The target is a DUF4878 domain-containing protein from Ignavibacteria, with this sequence: MKKMISFSLLILFSFTLMKCGSSPGPGDTVKEFFDAAENNNVEAASNLLAPELKTLLGEKKLEKALGEQSKEIKEKGGISDIEIFDEKIEETSATLKFKITYGNGEVKEDKAKLIKTEDGWKIGASK

The starting nanobody, numbered sequentially along its chain, is: EVQLVESGGGLVQAGGSLRLSCVASGISDIGWIEAWYRQPPGNERDWVATIGFGLILYADSVKGRFTVSRDNAKNTLYLQMNSLEPEDTATYYCWDFDDDIWGQGTLVTVSS

The two are predicted to dock like this:
């Protein structure tokens, strides 16, 4: 008797319905900011801030503040790790918590609110 | 909704010190971008200091005398004011950038 073996070649792509991964998410944005800050990359760090926050701070004062942050990070032995947790992502906004571990063993926990712009996620919020 | 309450204002002689507190309450936590502003009598509100995300900025008029800090566990923003001058007389407000919320203010009077 004939055995019909159906070769269902199921190329099961486990599709995670995610946006294309070419852009950093909110957690990646926070990590990129602190990497830029550690390296005193003022342009890169500034570009990750929401436009309204940059306007409020002013370019000259922001450059100085980033330089002081870079110095503080280096004095603590650099950034050893950044953990992202409690991330809540909405269509145009996100909130998260993060923990920085410094090279000297010091730990800092903080929070961030981000907005999604045409240029990706930015730190800070619009009204 | 977050509510901000300032405290610690009062009368102090020139050269003295005060520490202001701003306590956040409500559903949302503080820990984002916050600022101190002040309104001298008969004048507009002036920016004093901003803190958030590891960034700390000061107005030139208070740099070296004032220190902003934050205790996230207590949802509290601080302003340590040293070497006070009569020109520092103002109502001091805390402000949350992310929610655009102001406190009610605390009066600081610096006598000569």
């Amino acid at each position: 008797m004939k055995k019909m073996i159906s070769f269902s070649l199921l190329i099961l792509f486990s599709f995670t319905l995610m946006k294309c991964g070419s852009s950093p998410g909110p957690g990646d944005t926070v990590k990129e900011f602190f990497d830029a800050a550690e390296n005193n990359n003022v342009e890169a760090a500034s570009n990750l801030l929401a436009p309204e926050l940059k306007t409020l701070l002013g370019e000259k004062k922001l450059e100085k503040a980033l330089g002081e942050q870079s110095k503080e990070i280096k004095e603590k032995g650099g950034i050893s790790d950044i953990e992202i947790f409690d991330e809540k992502i909405e269509e145009t906004s996100a909130t998260l918590k993060f923990k920085i571990t410094y090279g000297n063993g010091e730990v800092k926990e903080d929070k961030a609110k981000l907005i999604k712009t045409e240029d990706g996620w930015k730190i800070g919020a619009s009204k | 909704e977050v509510q901000l309450v300032e405290s610690g204002g009062g009368l102090v002689q020139a050269g003295g010190s005060l520490r202001l507190s701003c306590v956040a309450s409500g559903i949302s936590d503080i820990g984002w971008i916050e600022a101190w502003y002040r309104q001298p009598p008969g004048n507009e509100r002036d920016w004093v200091a901003t803190i958030g995300f590891g960034l700390i900025l000061y107005a030139d008029s208070v740099k070296g005398r004032f220190t902003v800090s934050r205790d996230n566990a207590k949802n509290t923003l601080y302003l340590q004011m040293n070497s006070l001058e009569p020109e520092d007389t103002a109502t001091y407000y805390c402000w949350d950038f992310d929610d655009d919320i102001w406190g009610q203010g605390t009066l600081v009077t610096v006598s000569s």

All structures and outcomes here come from computational prediction, and none has been confirmed by experiment.

The first mutant is I33Y/F53T/G54R. In the starting binder, Ile33 of CDR1 rests on target Leu53, while Phe53 of CDR2 sits among the target's Val30, Phe33, Phe34, Phe98, Ala112 and Ile123. The backbones of binder residues 53 and 54 hydrogen-bond to target Gln69. The modelled interaction gets much weaker, and the parent sequence stays. The mutant cannot be placed reliably, so there are no new contacts to read. A small polar threonine plausibly suits that hydrophobic pocket poorly, but the other replacements may share the blame.

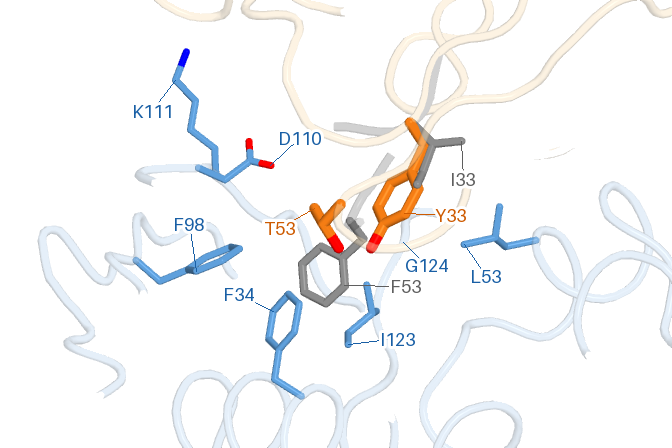
F53T and I33Y laid onto the earlier pose near target Phe34, Leu53, Phe98 and Ile123, with old side chains gray, new ones orange and target residues blue. Only one of the repeated predictions is pictured each time, with dashes for its possible hydrogen bonds; a bond that most other predictions lack is treated as absent in the text.

Next comes G52Y/F97Y. Binder Gly52 has no stable contact, and Phe97 in CDR3 lies against target Glu52, Leu53, Leu56 and Gly124. This pair strengthens the modelled interaction and becomes the parent sequence. Tyr52 reaches target Leu53, while Tyr97 stays on both leucines and hydrogen-bonds to the backbone at Leu53 and Ala125. Tyrosine seems to suit a surface that mixes hydrophobic side chains with exposed backbone, though the gain cannot be split between the two.

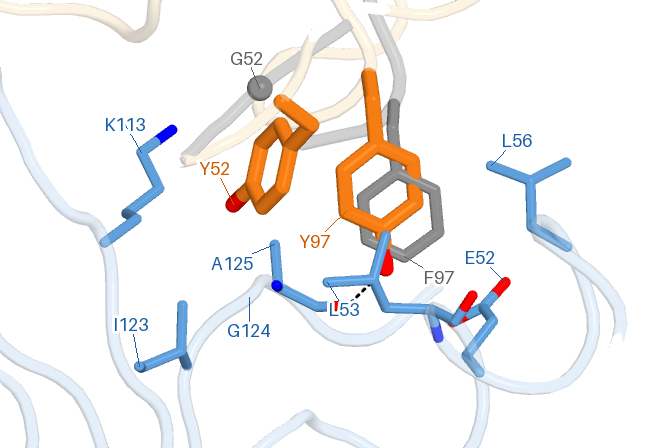
F97Y and G52Y beside target Leu53, Leu56, Gly124 and Ala125.

L55V shortens a CDR2 residue that contacts target Phe33, Ala65, Leu66 and Gln69. The modelled interaction weakens, so leucine stays. Valine touches only target Leu62 and is probably too short to fill the space between these helices.

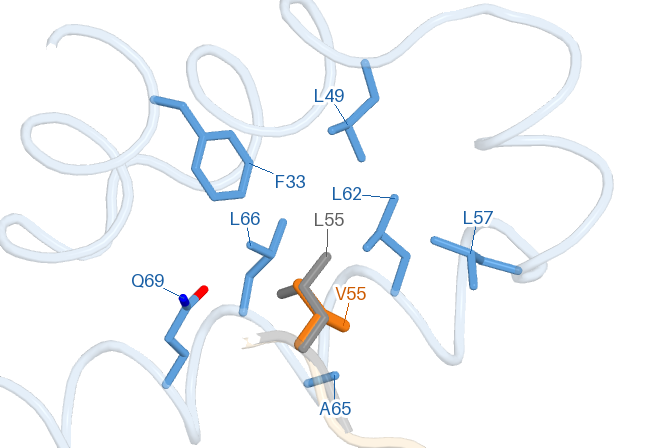
L55V among target Phe33, Leu62, Ala65 and Leu66.

In T50I/Y52I/G54S, all within CDR2, the old Thr50 touches target Leu57, Tyr52 touches target Leu53, and Gly54 grazes Gln69 and Lys108. The result is a weaker modelled interaction, and the mutant is dropped. Both isoleucines settle on target Leu57 and the serine meets Lys108, while binder Phe53 loses its hydrogen bond to Gln69. The loop may be seated less well, though no one replacement can be singled out.

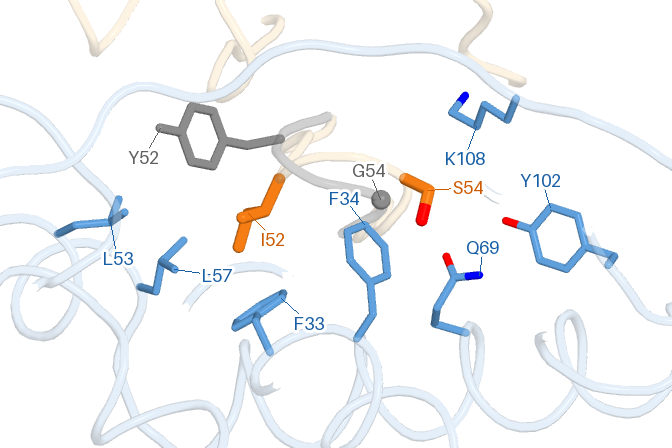
Y52I and G54S with target Leu53, Leu57, Gln69 and Lys108.

F53I alters only the binder residue in the pocket lined by target Phe33, Phe34, Phe98 and Ile123. The modelled interaction gets stronger, and Ile53 joins the parent sequence. It retains target Phe33, Ile123 and the backbone hydrogen bond to Gln69 but gives up the rest. The contacts do not explain the gain; perhaps a compact hydrophobe fits with less strain than the ring.

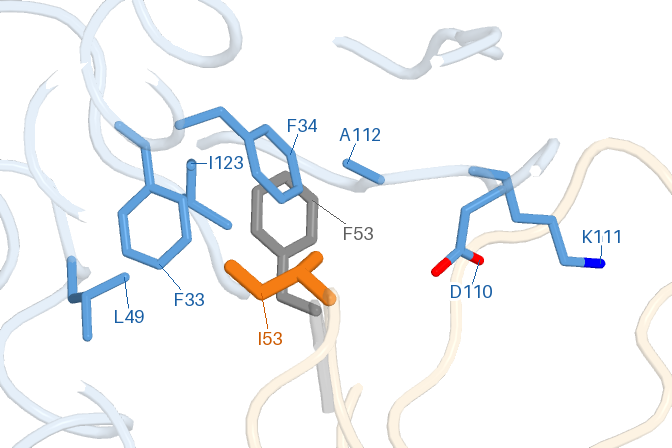
F53I near target Phe33, Phe34 and Ile123.

L55V returns on this new background, where the leucine lies against target Phe33, Ala65 and Leu66. Again the modelled interaction is weaker and Leu55 is kept. Valine only brushes the surrounding residues, which reinforces the idea that this position needs leucine's reach.

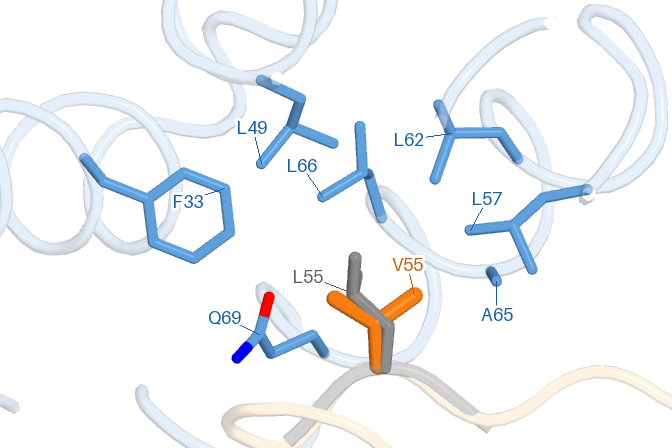
L55V facing target Phe33, Leu62, Ala65, Leu66 and Gln69.

G54L adds a side chain where the binder's glycine hardly meets target Gln69 and Asp110. It weakens the modelled interaction and is not retained. The leucine finds plenty to touch, including target Phe34, Phe98, Ile100, Lys108 and Asp110. However, binder Ile53 switches its backbone hydrogen bond from Gln69 to Asp110, and Tyr97 loses its bond to Ala125. Making room for the leucine apparently costs more than the added packing returns.

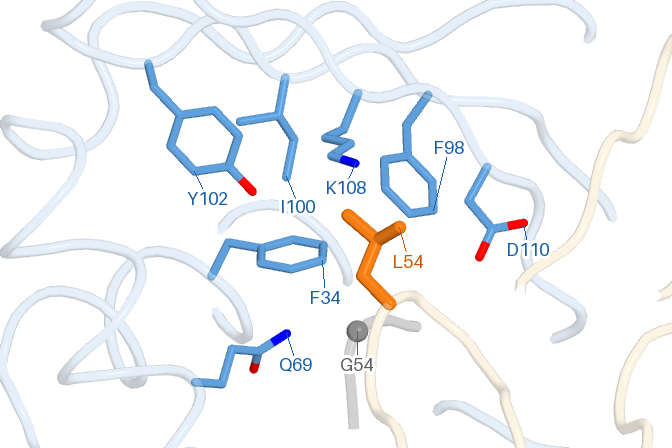
G54L with target Phe34, Phe98, Ile100, Lys108 and Asp110.

I56K replaces a CDR2 isoleucine that only skims target Ala65. A stronger modelled interaction follows, and the lysine is carried forward. It forms a salt bridge with target Glu72, and binder Tyr52 gains hydrogen bonds to the backbone of Lys113 and Gly124, although CDR3 sheds some packing. Trading an underused hydrophobe for a complementary charge is the likely benefit.

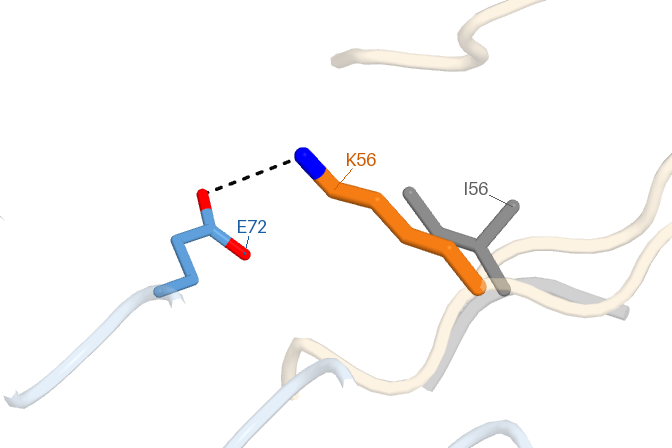
I56K beside target Glu72.

D29Q removes a charge from CDR1, at a residue now only marginally in contact with target Lys111. The modelled interaction is essentially unchanged, and the parent sequence stands. Glutamine is just as peripheral, suggesting that little depends on this side chain.

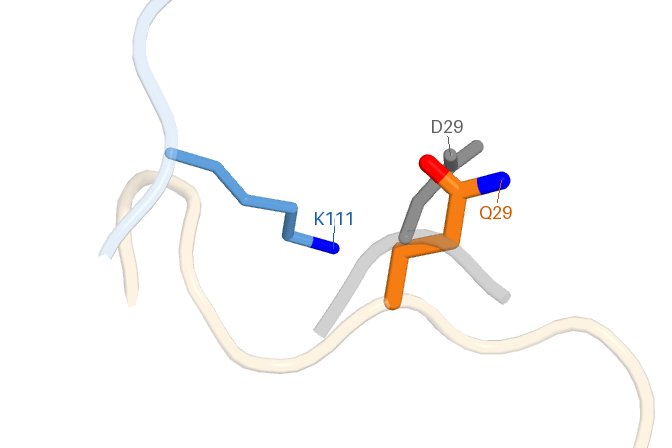
D29Q near target Lys111.

T50V/I53L makes two conservative replacements. Binder Thr50 grazes target Leu57, and Ile53 contacts Phe33, Ile123 and Gln69. The modelled interaction comes out weaker, so neither is adopted. Valine packs against target Leu57 and the leucine adds Phe98, but binder Tyr52, lying between them, loses its hydrogen bonds to the target backbone. That loss may outweigh the extra packing.

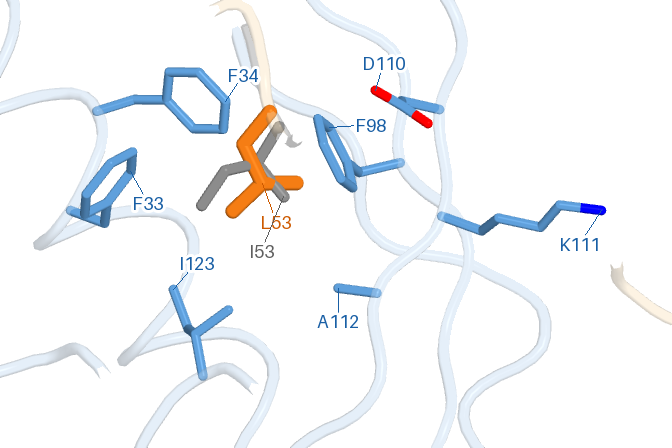
I53L with target Phe33, Phe98 and Ile123.

I53L reappears in I33L/I53L/D98E. Binder Ile33 rests on target Ala125, Ile53 is in its pocket, and Asp98 of CDR3 pairs with target Lys113. The modelled interaction holds about level, leaving the parent sequence in place. Leu33 moves to target Leu56, the new Leu53 contacts Phe98 and Ile123, and Glu98 keeps the salt bridge while reaching Lys127. The binder's Lys56 lets go of Glu72. Gains and losses may cancel, and leucine at 53 seems tolerable in this company.

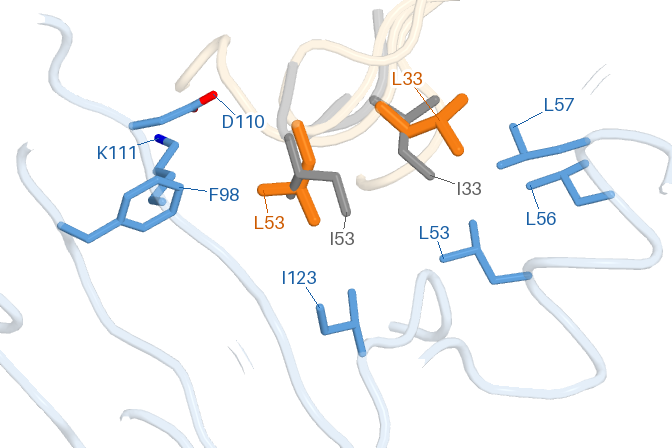
I53L and I33L with target Leu56, Phe98 and Ile123.

L57F enlarges the CDR2 leucine that lies on the target's own Leu57, Lys61 and Ala65. With it the modelled interaction gets weaker, and leucine remains. The ring keeps those partners and adds target Leu62, but binder Leu55 loses that same residue. The extra bulk probably crowds its neighbor.

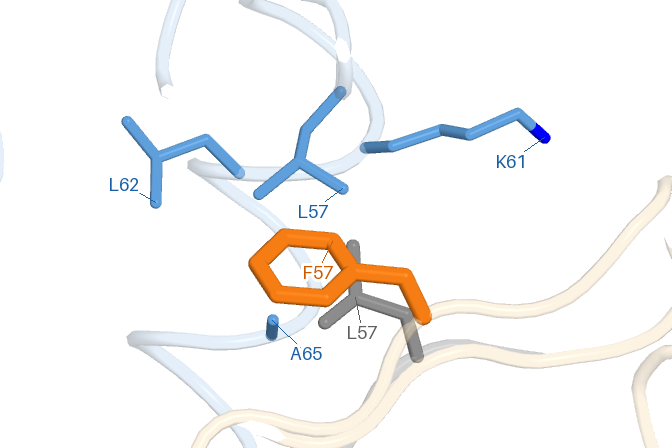
L57F against target Leu57, Lys61, Leu62 and Ala65.

I30N/W32L/E34M reworks CDR1. The backbone of Ile30 hydrogen-bonds to target Lys111, Trp32 covers target Thr95 and Lys111 through Lys113, and Glu34 has no consistent partner. The modelled interaction strengthens, and all three enter the parent sequence. Asn30 keeps the backbone bond, Leu32 covers the same strand without Thr95, and Met34 still makes no steady contact. Binder Arg70 and Asp98 actually lose their salt bridges, with Asp98 turning to target Ser126. These contacts offer no clear reason for the improvement, which belongs to the set as a whole.

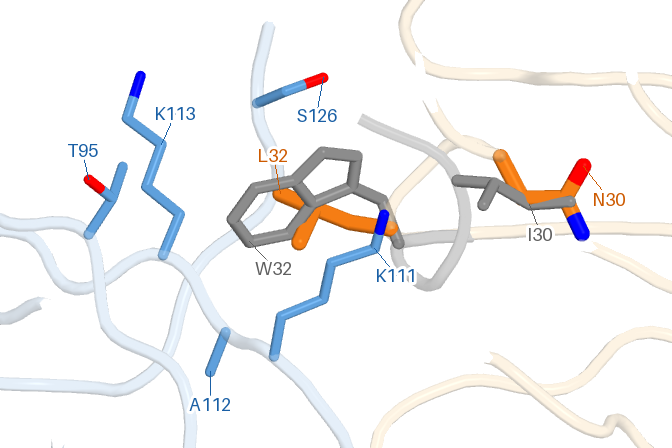
W32L and I30N near target Thr95, Lys111, Ala112 and Lys113.

L57G strips away the binder side chain lying across target Leu57, Lys61 and Ala65. The modelled interaction becomes far weaker, and the mutant is discarded. Glycine holds no steady contact, and a new salt bridge from binder Asp29 to target Lys97 does not compensate. Lost hydrophobic cover is the likely cause, perhaps with added backbone flexibility. Together with the phenylalanine result, this points to a medium-sized side chain here.

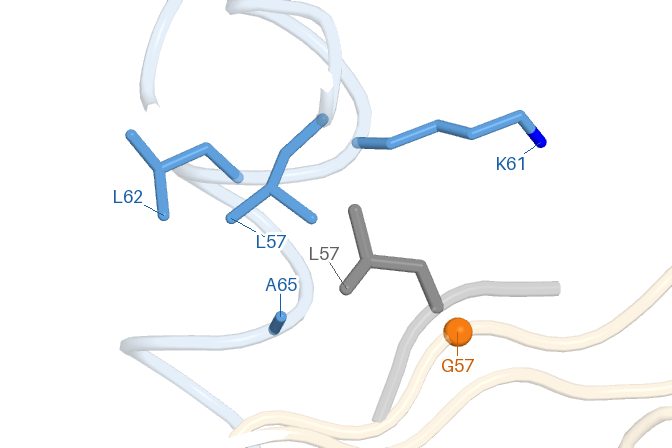
L57G opposite target Leu57, Lys61, Leu62 and Ala65.

G54Y/L55M/Y97N touches both CDR2 and CDR3. Gly54 is barely engaged, Leu55 nestles among target Phe33, Leu62, Ala65, Leu66 and Gln69, and Tyr97 contacts target Leu56 and Lys127. This combination gives a weaker modelled interaction and is set aside. Tyr54 reaches target Phe34, Lys108, Glu109 and Asp110, and Met55 gains Leu49 but leaves Ala65 and Gln69. Asn97 scarcely meets Leu56. Losing the ring at 97 could be costly, though crowding at 54 is also plausible.

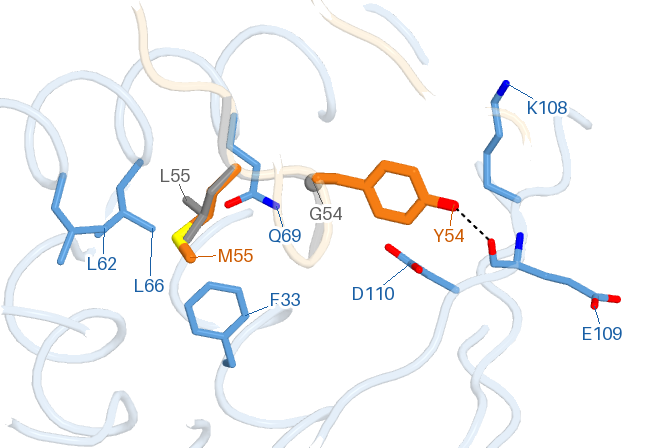
L55M and G54Y with target Phe33, Leu62, Leu66, Lys108 and Asp110.

N30R changes the CDR1 residue whose backbone hydrogen-bonds to target Lys111. There is no appreciable change in the modelled interaction, and Asn30 stays. Arginine makes the same bond, as isoleucine did earlier, so the main chain appears to do the work.

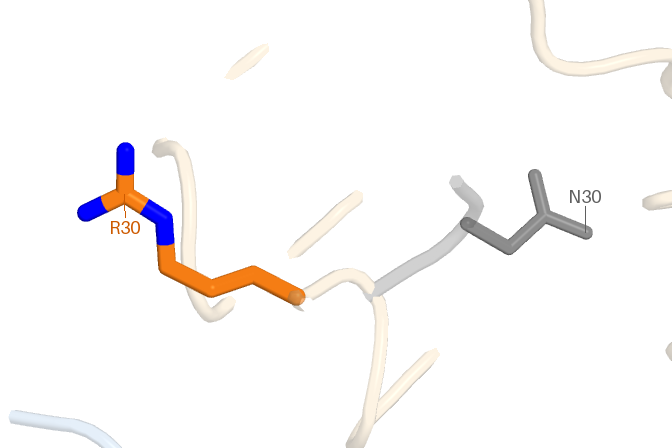
N30R, with the old binder laid onto the new pose and no target residue close enough to be drawn.

In L32K/L55F/D98Y, the outgoing Leu32 lies along target Lys111 to Lys113, Leu55 sits between the helices by Phe33 and Leu66, and Asp98 hydrogen-bonds to Ser126. The modelled interaction weakens, and the parent sequence is retained. Phe55 adds target Leu49 and Leu57, and Tyr98 spreads over Lys113, Ala125 and Lys127. Yet Lys32 only grazes Lys111, and binder Asn30 loses its backbone bond. Repulsion from the target's lysines may contribute, although the aromatic replacements cannot be cleared.

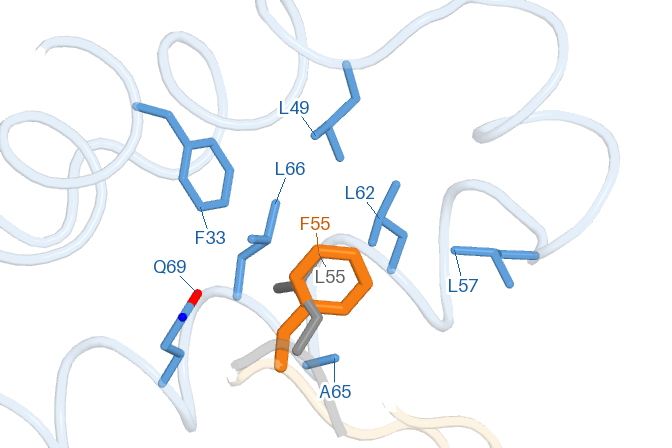
L55F among target Phe33, Leu49, Leu57, Leu62 and Leu66.

L55E/Y97K/D98E puts charges in place of Leu55, which packs by target Phe33, Leu62 and Leu66, and Tyr97, which touches Leu56 and Lys127. It also lengthens Asp98, the partner of target Ser126. Here the modelled interaction is much weaker, and nothing is carried over. The binder shifts position, with Glu55 holding only Gln69, Lys97 only Leu56, and Glu98 pairing with Lys113. A carboxylate in the hydrophobic site at 55 is the main suspect, since D98E appeared earlier without net harm, but Y97K may matter too.

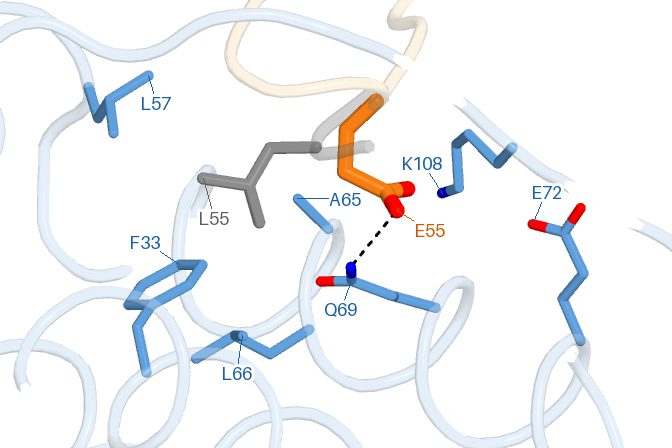
L55E with target Phe33, Ala65, Leu66 and Gln69.

L32A/Y52H/D98W alters all three loops. Binder Leu32 covers target Lys111 to Lys113, and Asp98 meets Ser126. Tyr52 contacts target Leu53, Ala112 and Ile123 and hydrogen-bonds to the backbone of Lys113 and Gly124. The modelled interaction gets weaker, so the parent sequence is unchanged. Ala32 retains only Ala112 and His52 only Leu53, while Trp98 lies over Lys113 and Gly124 through Ser126. The tryptophan's packing seemingly cannot make up for what the shorter side chains give away.

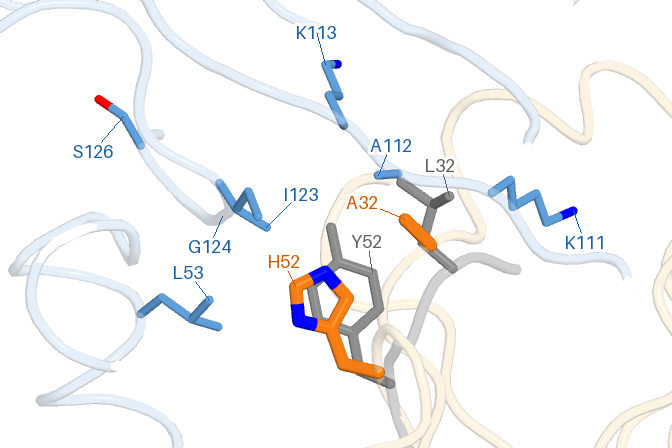
Y52H and L32A with target Leu53, Lys111, Ala112, Lys113 and Ile123.

The best design is therefore the parent sequence carrying I30N/W32L/E34M/G52Y/F53I/I56K/F97Y. Its modelled interaction is much stronger than the starting nanobody's, and its interface is predicted with confidence. Its sequence is: EVQLVESGGGLVQAGGSLRLSCVASGISDNGLIMAWYRQPPGNERDWVATIYIGLKLYADSVKGRFTVSRDNAKNTLYLQMNSLEPEDTATYYCWDYDDDIWGQGTLVTVSS

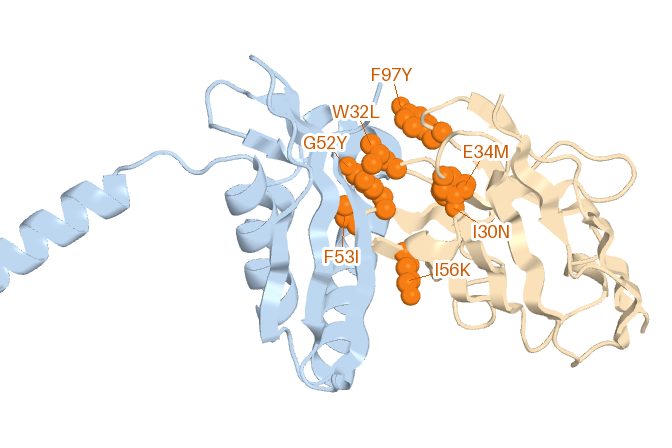
The whole final complex, with the target pale blue, the binder pale orange and side chains that differ from the start as orange spheres.

For this target, the predictions favor a CDR2 that presents well-fitted aliphatic side chains. That means isoleucine at 53 against target Phe33 and Ile123, leucine at 55 among Phe33, Leu62, Ala65 and Leu66, and leucine at 57 over target Leu57, Lys61 and Ala65. Glycine is preferred at 54, and lysine at 56 supplies a charge for target Glu72. These preferences have the clearest support, each coming from single replacements.

Evidence from combined replacements favors tyrosine at binder positions 52 and 97, where it can both pack near target Leu53 or Leu56 and form hydrogen bonds. It also favors leucine at 32 along the target strand from Lys111 to Lys113. The side chains at binder positions 29 and 30 look permissive.

The predictions argue against shortening Leu55, against removing or enlarging binder Leu57, and against bulk at 54. More tentatively, they disfavor polar or charged residues at 53 and 55 and the loss of either tyrosine. Added contacts often accompany a weaker modelled interaction here, so a new side chain is best judged by what it displaces as well as what it touches.